# Shaping a nanobody against a DUF3253 domain-containing protein

A lysine stands among glutamates on a short strand of the target, a bacterial DUF3253 domain-containing protein. The starting nanobody met it in three ways: through a salt bridge, hydrogen bonds and nonpolar packing. All structures and binding effects described here were computed, and none of the binders was made or assayed.

Target sequence: MRLMKQDNDEIEKEEDPVILYIMNAVERGASVHPRDIAIEIADDRAKENSPKDAWRKYLIAVKQQAKNLARQGRISILRRGVPIDPNKMKGLVKLSLPVEGAPTGRRENDDEEA

Starting nanobody: EVQLVESGGGLVQPGGSLRLSCAASRFTFKVRLMYWVRQAPGKGLEWVSEISGDDGTTKYPDSVKGRFTISRDNAKNTLYLQMNSLRPEDTAVYYCAAEVVVRRGGILRLLLRRGQGTLVTVSS

Co-folded model of the target and the binder:
Amino acid sequence: MRLMKQDNDEIEKEEDPVILYIMNAVERGASVHPRDIAIEIADDRAKENSPKDAWRKYLIAVKQQAKNLARQGRISILRRGVPIDPNKMKGLVKLSLPVEGAPTGRRENDDEEA
Amino acid sequence: EVQLVESGGGLVQPGGSLRLSCAASRFTFKVRLMYWVRQAPGKGLEWVSEISGDDGTTKYPDSVKGRFTISRDNAKNTLYLQMNSLRPEDTAVYYCAAEVVVRRGGILRLLLRRGQGTLVTVSS
């Protein structure tokens, strides 16, 4: 665990910003589109000459980190409200807090009871 | 906003045991990576243990491995630290902690939020 700064009762940790935006978004609501997260990142980082489609490069990063987080069980990837295997993530999906029994991409392992 | 309240500290003799509790509220406890950290007099914060929210994986530094056990009860939103074979160098204020994401300076940052702590004194 890496501790960067301490001020009173506050300790800042270093983390991949894409992960922070994903986790913040899923904690706000039931589910969120990866595109909305990518747009939020692009908006926060926008400069005077930023491309209008800058969010597209962040979308790639968001989808990749979403797969990683879902494999770790930290989020779920949903298609039409149903959790899907993160290794089969294609098309329109939403991200959410972990759903009980959601696949993590570990096919040889049994799921835990609900 | 995350709320964490530690309890169970006190005075104990070397070789003794204590069990610390942390009552957590205002966040989704079962998915959150949780920590115990401590601060000995005149020292900085030291990581003591970590437990994942998903699979319950635990981690410990060598200084406490085999003596301390972190656990959680997701139904009660409570984190525990069982401390055995206590030594004088374990004397510290113990804090439970959770990661929080805040917006600061227009961007998101990761902070570790802790409670007020509970004092553990190990002395003859």

Numbering runs sequentially along each chain and follows no antibody scheme. The lysine, target K13, contacted binder Y35, E99 and L110. The binder's CDR3 ran along target strand I11–K13 and reached the helical residues L20, Y21 and N24, while CDR1 lay by target E27 and CDR2 by target G73. Each variant was compared with the baseline, the best design up to that point.

## The CDR1 and CDR2 edges and the flanks of CDR3

V31Y left computed binding about level. Tyrosine rested against target L97 and P98 just as valine had, so the larger ring found no additional partner.

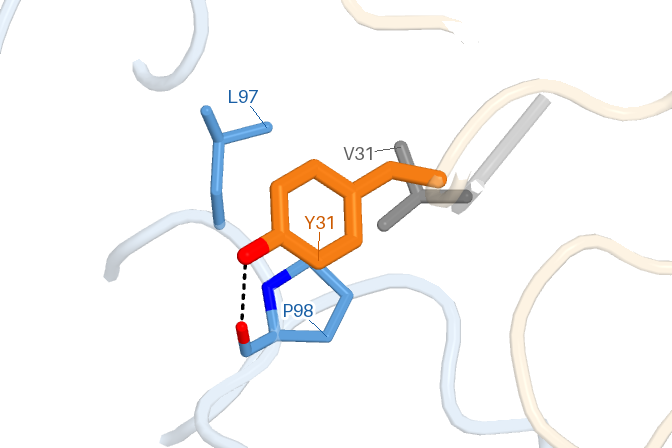
V31Y beside target L97 and P98, with the old side chain gray, the new one orange and target residues blue. Throughout, dashed lines are the polar contacts of just the one model drawn; only those that persist from model to model count as bonds in the text.

I107R/L111K gave a predicted loss. Binder I107 had only grazed target Y21 and D44, whereas L111 had lain against target E10 and E12. The variant could not be placed reliably, and neither substitution could be blamed alone.

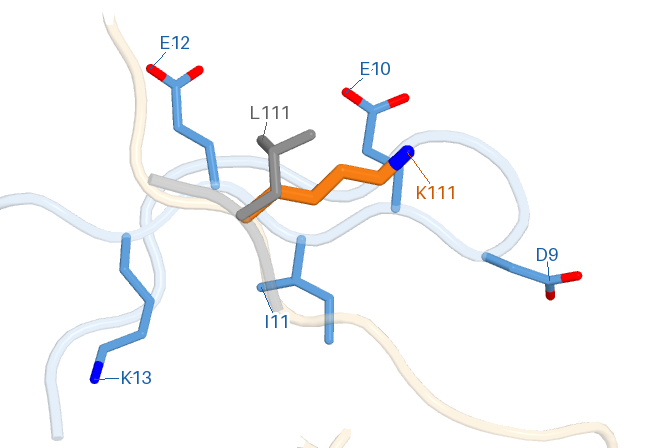
L111K overlaid on the baseline pose, with target D9 through K13.

D55S raised computed binding and was carried into the baseline. Neither side chain held a steady target contact, and binder D54 lost its packing against target G73, so the contacts did not explain the gain.

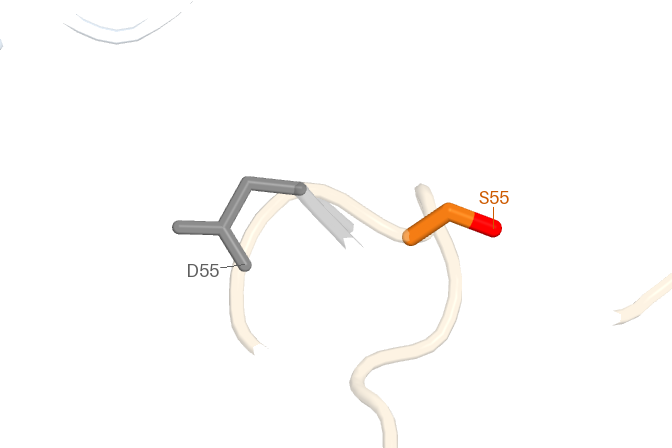
D55S, with no target residue near enough to draw.

R32F/L33W was expected to hurt. Phenylalanine still touched target E27 but could not keep arginine's salt bridge, while tryptophan lay against target R74 as leucine had. Binder R114 gained a backbone hydrogen bond to target D9. The missing charge pair was a plausible cause, though it was not isolated.

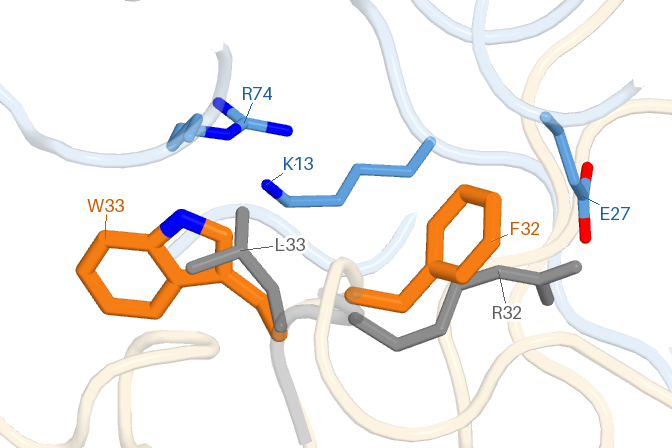
R32F/L33W with target K13, E27 and R74.

I107F made no appreciable difference to predicted binding. Isoleucine's faint touch on target Y21 and D44 gave way to no lasting contact. The pose shifted: binder R103 lost its salt bridge to target E40, while binder V101 reached target L20 and binder R114 bonded to the backbone of target D9. These changes may have cancelled out, and the baseline stood.

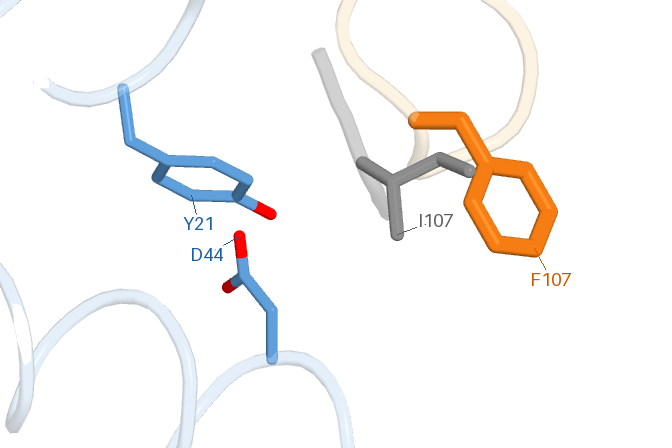
I107F near target Y21 and D44.

## The target strand and its neighboring helix

With L112K, computed binding fell sharply. Leucine had packed against target I11 while their backbones shared a hydrogen bond. The lysine variant had no dependable pose, suggesting that a charge was poorly tolerated beside this nonpolar strand residue.

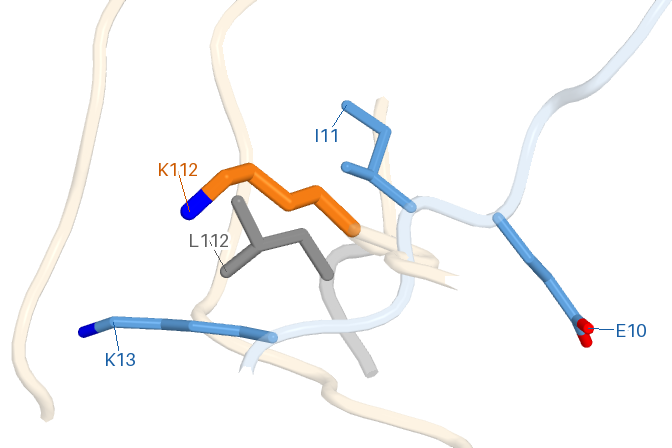
L112K overlaid on the baseline pose, with target E10, I11 and K13.

L110H/R113P brought a large predicted loss. Binder L110 had paired with the backbone of target K13 and nestled among K13, E15 and L20, while binder R113 had formed a salt bridge with target E10. No reliable arrangement emerged. Histidine is more polar than leucine, and proline removes the charge and constrains the backbone, so either could have contributed.

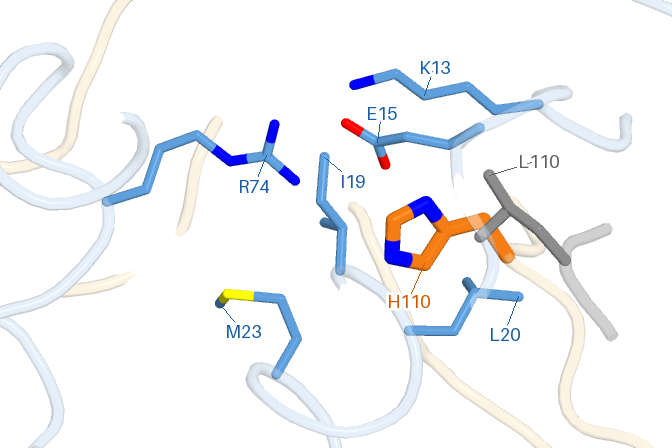
L110H among target K13, E15, I19, L20, M23 and R74.

L108R lowered computed binding. Leucine had covered target L20, Y21 and N24, and with arginine the binder's placement became uncertain. This uncharged helical patch probably suited a compact, nonpolar side chain better.

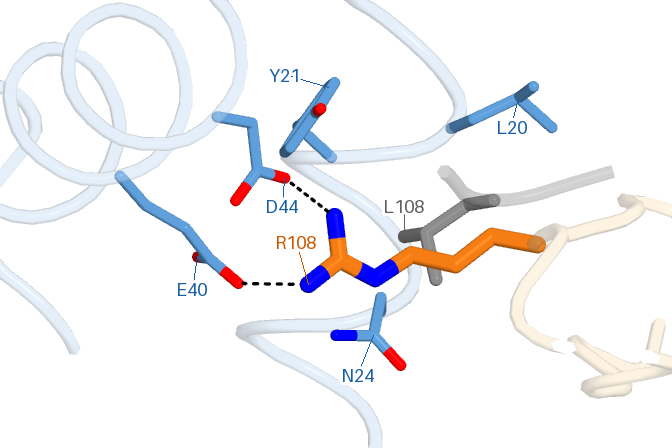
L108R with target L20, Y21, N24, E40 and D44.

V31W/L112I was predicted to be roughly neutral and was not kept. Tryptophan retained target P98 but lost L97. Isoleucine preserved both the packing and the backbone bond with target I11 and also reached K13, consistent with one aliphatic residue standing in for another. Elsewhere, binder V101 gained target L20 and binder L111 lost target E10.

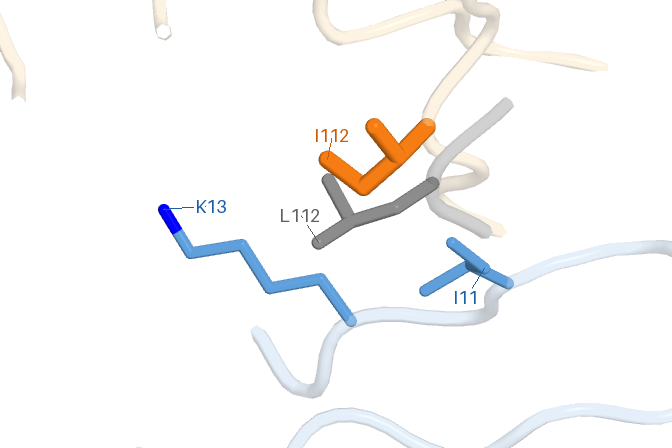
L112I beside target I11 and K13.

D54Y/L108Y was expected to hurt badly. Binder D54 had merely brushed target Q72 and G73, whereas L108 had sat on the target's L20, Y21 and N24 patch. The variant's pose was unresolved. Tyrosine may have been too bulky at 108, but the two effects were not separated.

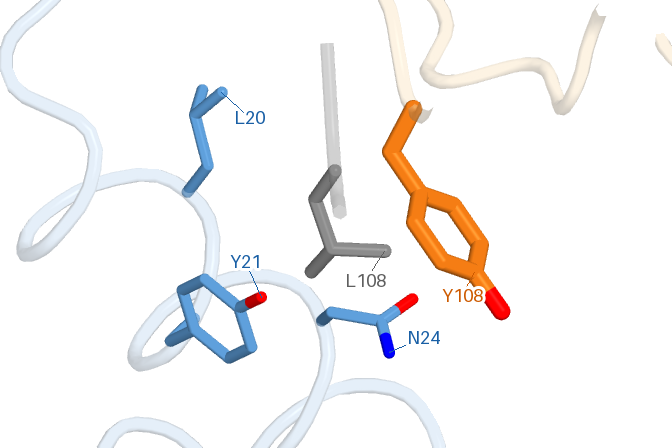
L108Y overlaid on the baseline pose, with target L20, Y21 and N24.

L110Y/L111K sent computed binding far down. Between them, the two leucines had contacted target E10, E12, K13, E15 and L20. No trustworthy pose remained, perhaps because a larger ring and a flexible charged chain together disturbed the fit along the strand.

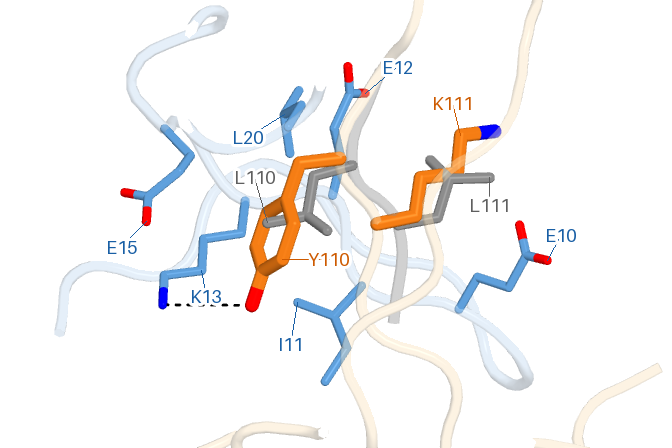
L110Y/L111K with target E10 through K13, E15 and L20.

For L108N/L112R, the predicted loss was large. Polar residues replaced the leucines facing the target's helical patch and I11, and the binder could not be positioned with confidence. This agreed with the single substitutions at both sites, which had pointed to a need for nonpolar packing.

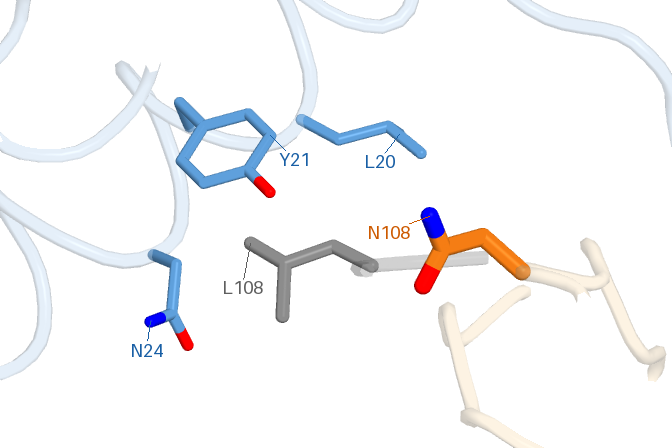
L108N overlaid on the baseline pose, with target L20, Y21 and N24.

## Charged helical surfaces and the patch facing CDR2

D54G/I107R produced a predicted gain and became the baseline. Glycine skimmed target Q72 and G73 as aspartate had. Arginine went beyond isoleucine's marginal contacts to pack against target R45, despite their like charges. Binder S55 gained a backbone hydrogen bond with target Q72, and binder T28 settled against target E27 and L97. Glycine's flexibility may have let CDR2 sit better, but neither substitution could take the credit alone.

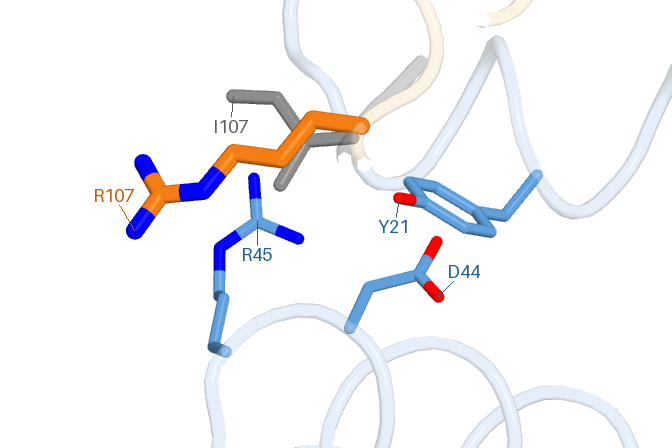
I107R with target Y21, D44 and R45.

Computed binding dropped steeply with V31W/R103H. Binder V31 had by now been touching target M23, E27, L97 and P98, and binder R103 had formed salt bridges with target E40 and D44. The variant gave no reliable pose. Histidine, shorter and mostly neutral, would be unlikely to keep those bridges, although tryptophan might also have crowded its site on this baseline.

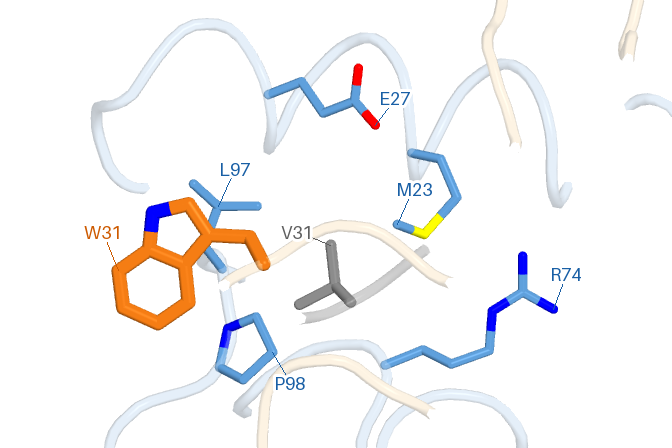
V31W among target M23, E27, R74, L97 and P98.

R32H/L110Y led to a large predicted loss. Histidine exchanged the salt bridge to target E27 for a hydrogen bond and packing. Tyrosine kept leucine's packing partners and added a hydrogen bond to target E15, but the backbone bond to target K13 disappeared. The new contacts, including binder V101 on target L20, apparently did not make up for those given up.

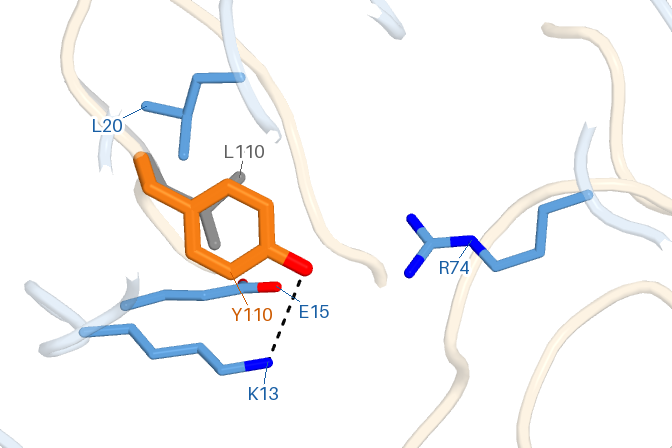
L110Y with target K13, E15, L20 and R74.

S55Y/L112I was expected to help, and both substitutions entered the baseline. Tyrosine kept serine's backbone bond to target Q72 and spread across target R71, Q72, G73, T104 and R106, a surface whose long side chains and exposed backbone could plausibly support a flat ring. Isoleucine held leucine's contacts with target I11 and added K13, while binder V101 gained target L20.

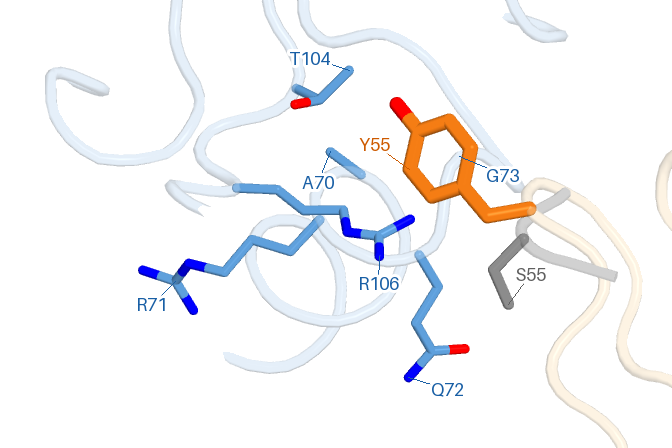
S55Y with target A70 through G73, T104 and R106.

The reversion Y55S took computed binding down. The backbone bond to target Q72 survived, but the ring's packing vanished, as did the contacts of binder V31 with target R74 and binder V101 with target L20. Because I112 stayed in place, this comparison isolated a predicted benefit from the tyrosine, which the baseline retained.

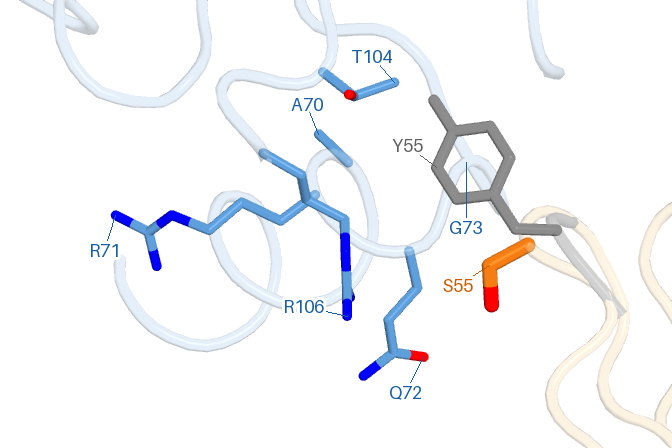
Y55S with target A70 through G73, T104 and R106.

## The strand's acidic face and the CDR1 site

L111K alone gave a predicted loss. Lysine kept leucine's packing against target E10 and E12 and formed salt bridges with both. However, binder R104 and R109 lost their own bridges to those glutamates, and binder V101 left target L20. The added charge seemed to compete for partners that were already taken.

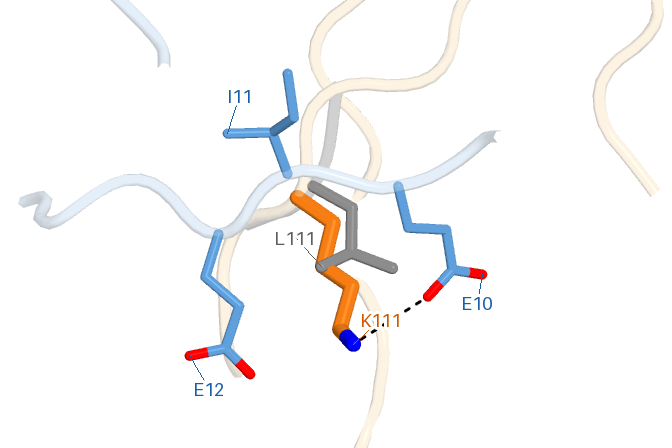
L111K beside target E10, I11 and E12.

With V31I/L111K, computed binding went down. Isoleucine reproduced valine's packing against target M23, E27, R74, L97 and P98 and its backbone hydrogen bond to R74. Lysine, in place of leucine's packing on target E10 and E12, made only a glancing contact with E10. Given its effect alone, L111K was the likelier cause.

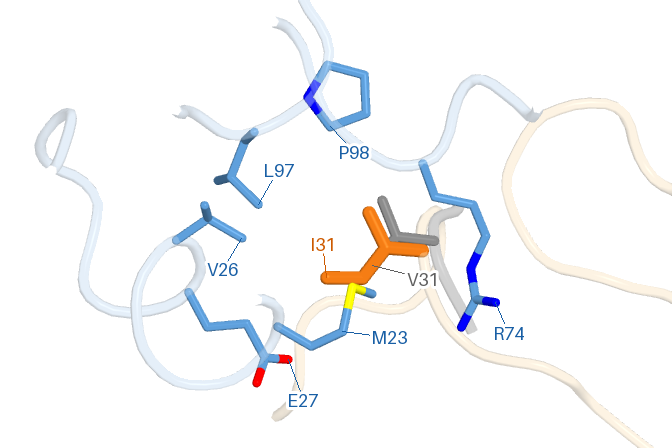
V31I among target M23, V26, E27, R74, L97 and P98.

## The interface as a whole

The best design carried D54G/D55Y/I107R/L112I relative to the start. Its predicted binding was far better, and its interface was modelled with confidence.

Final nanobody: EVQLVESGGGLVQPGGSLRLSCAASRFTFKVRLMYWVRQAPGKGLEWVSEISGGYGTTKYPDSVKGRFTISRDNAKNTLYLQMNSLRPEDTAVYYCAAEVVVRRGGRLRLLIRRGQGTLVTVSS

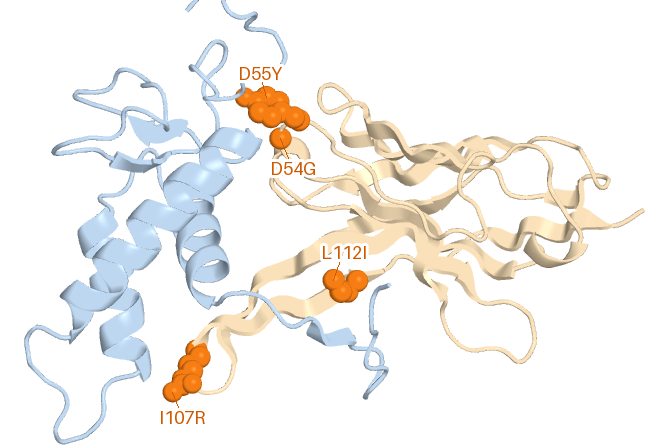
The final complex, with the target pale blue, the binder pale orange and side chains that differ from the start as orange spheres.

The predictions favored a CDR3 that paired its backbone with target I11 and K13 and presented aliphatic side chains: leucine at binder positions 108, 110 and 111, and leucine or isoleucine at 112. Around this core, the favored design kept binder R32 paired with target E27, R103 with target E40 and D44, and R104 and R109 with target E10 and E12.

At the edges, the predictions favored tyrosine at binder position 55, covering the patch around target Q72, and glycine at 54 together with arginine at 107. Valine sufficed at 31, where larger residues showed no advantage. They argued against charged residues at 108 and 112, and against lysine at 111 despite its acidic neighbors. Rings at 108 or 110 and replacements of binder R32 or R103 also looked best avoided, although that evidence came only from paired substitutions.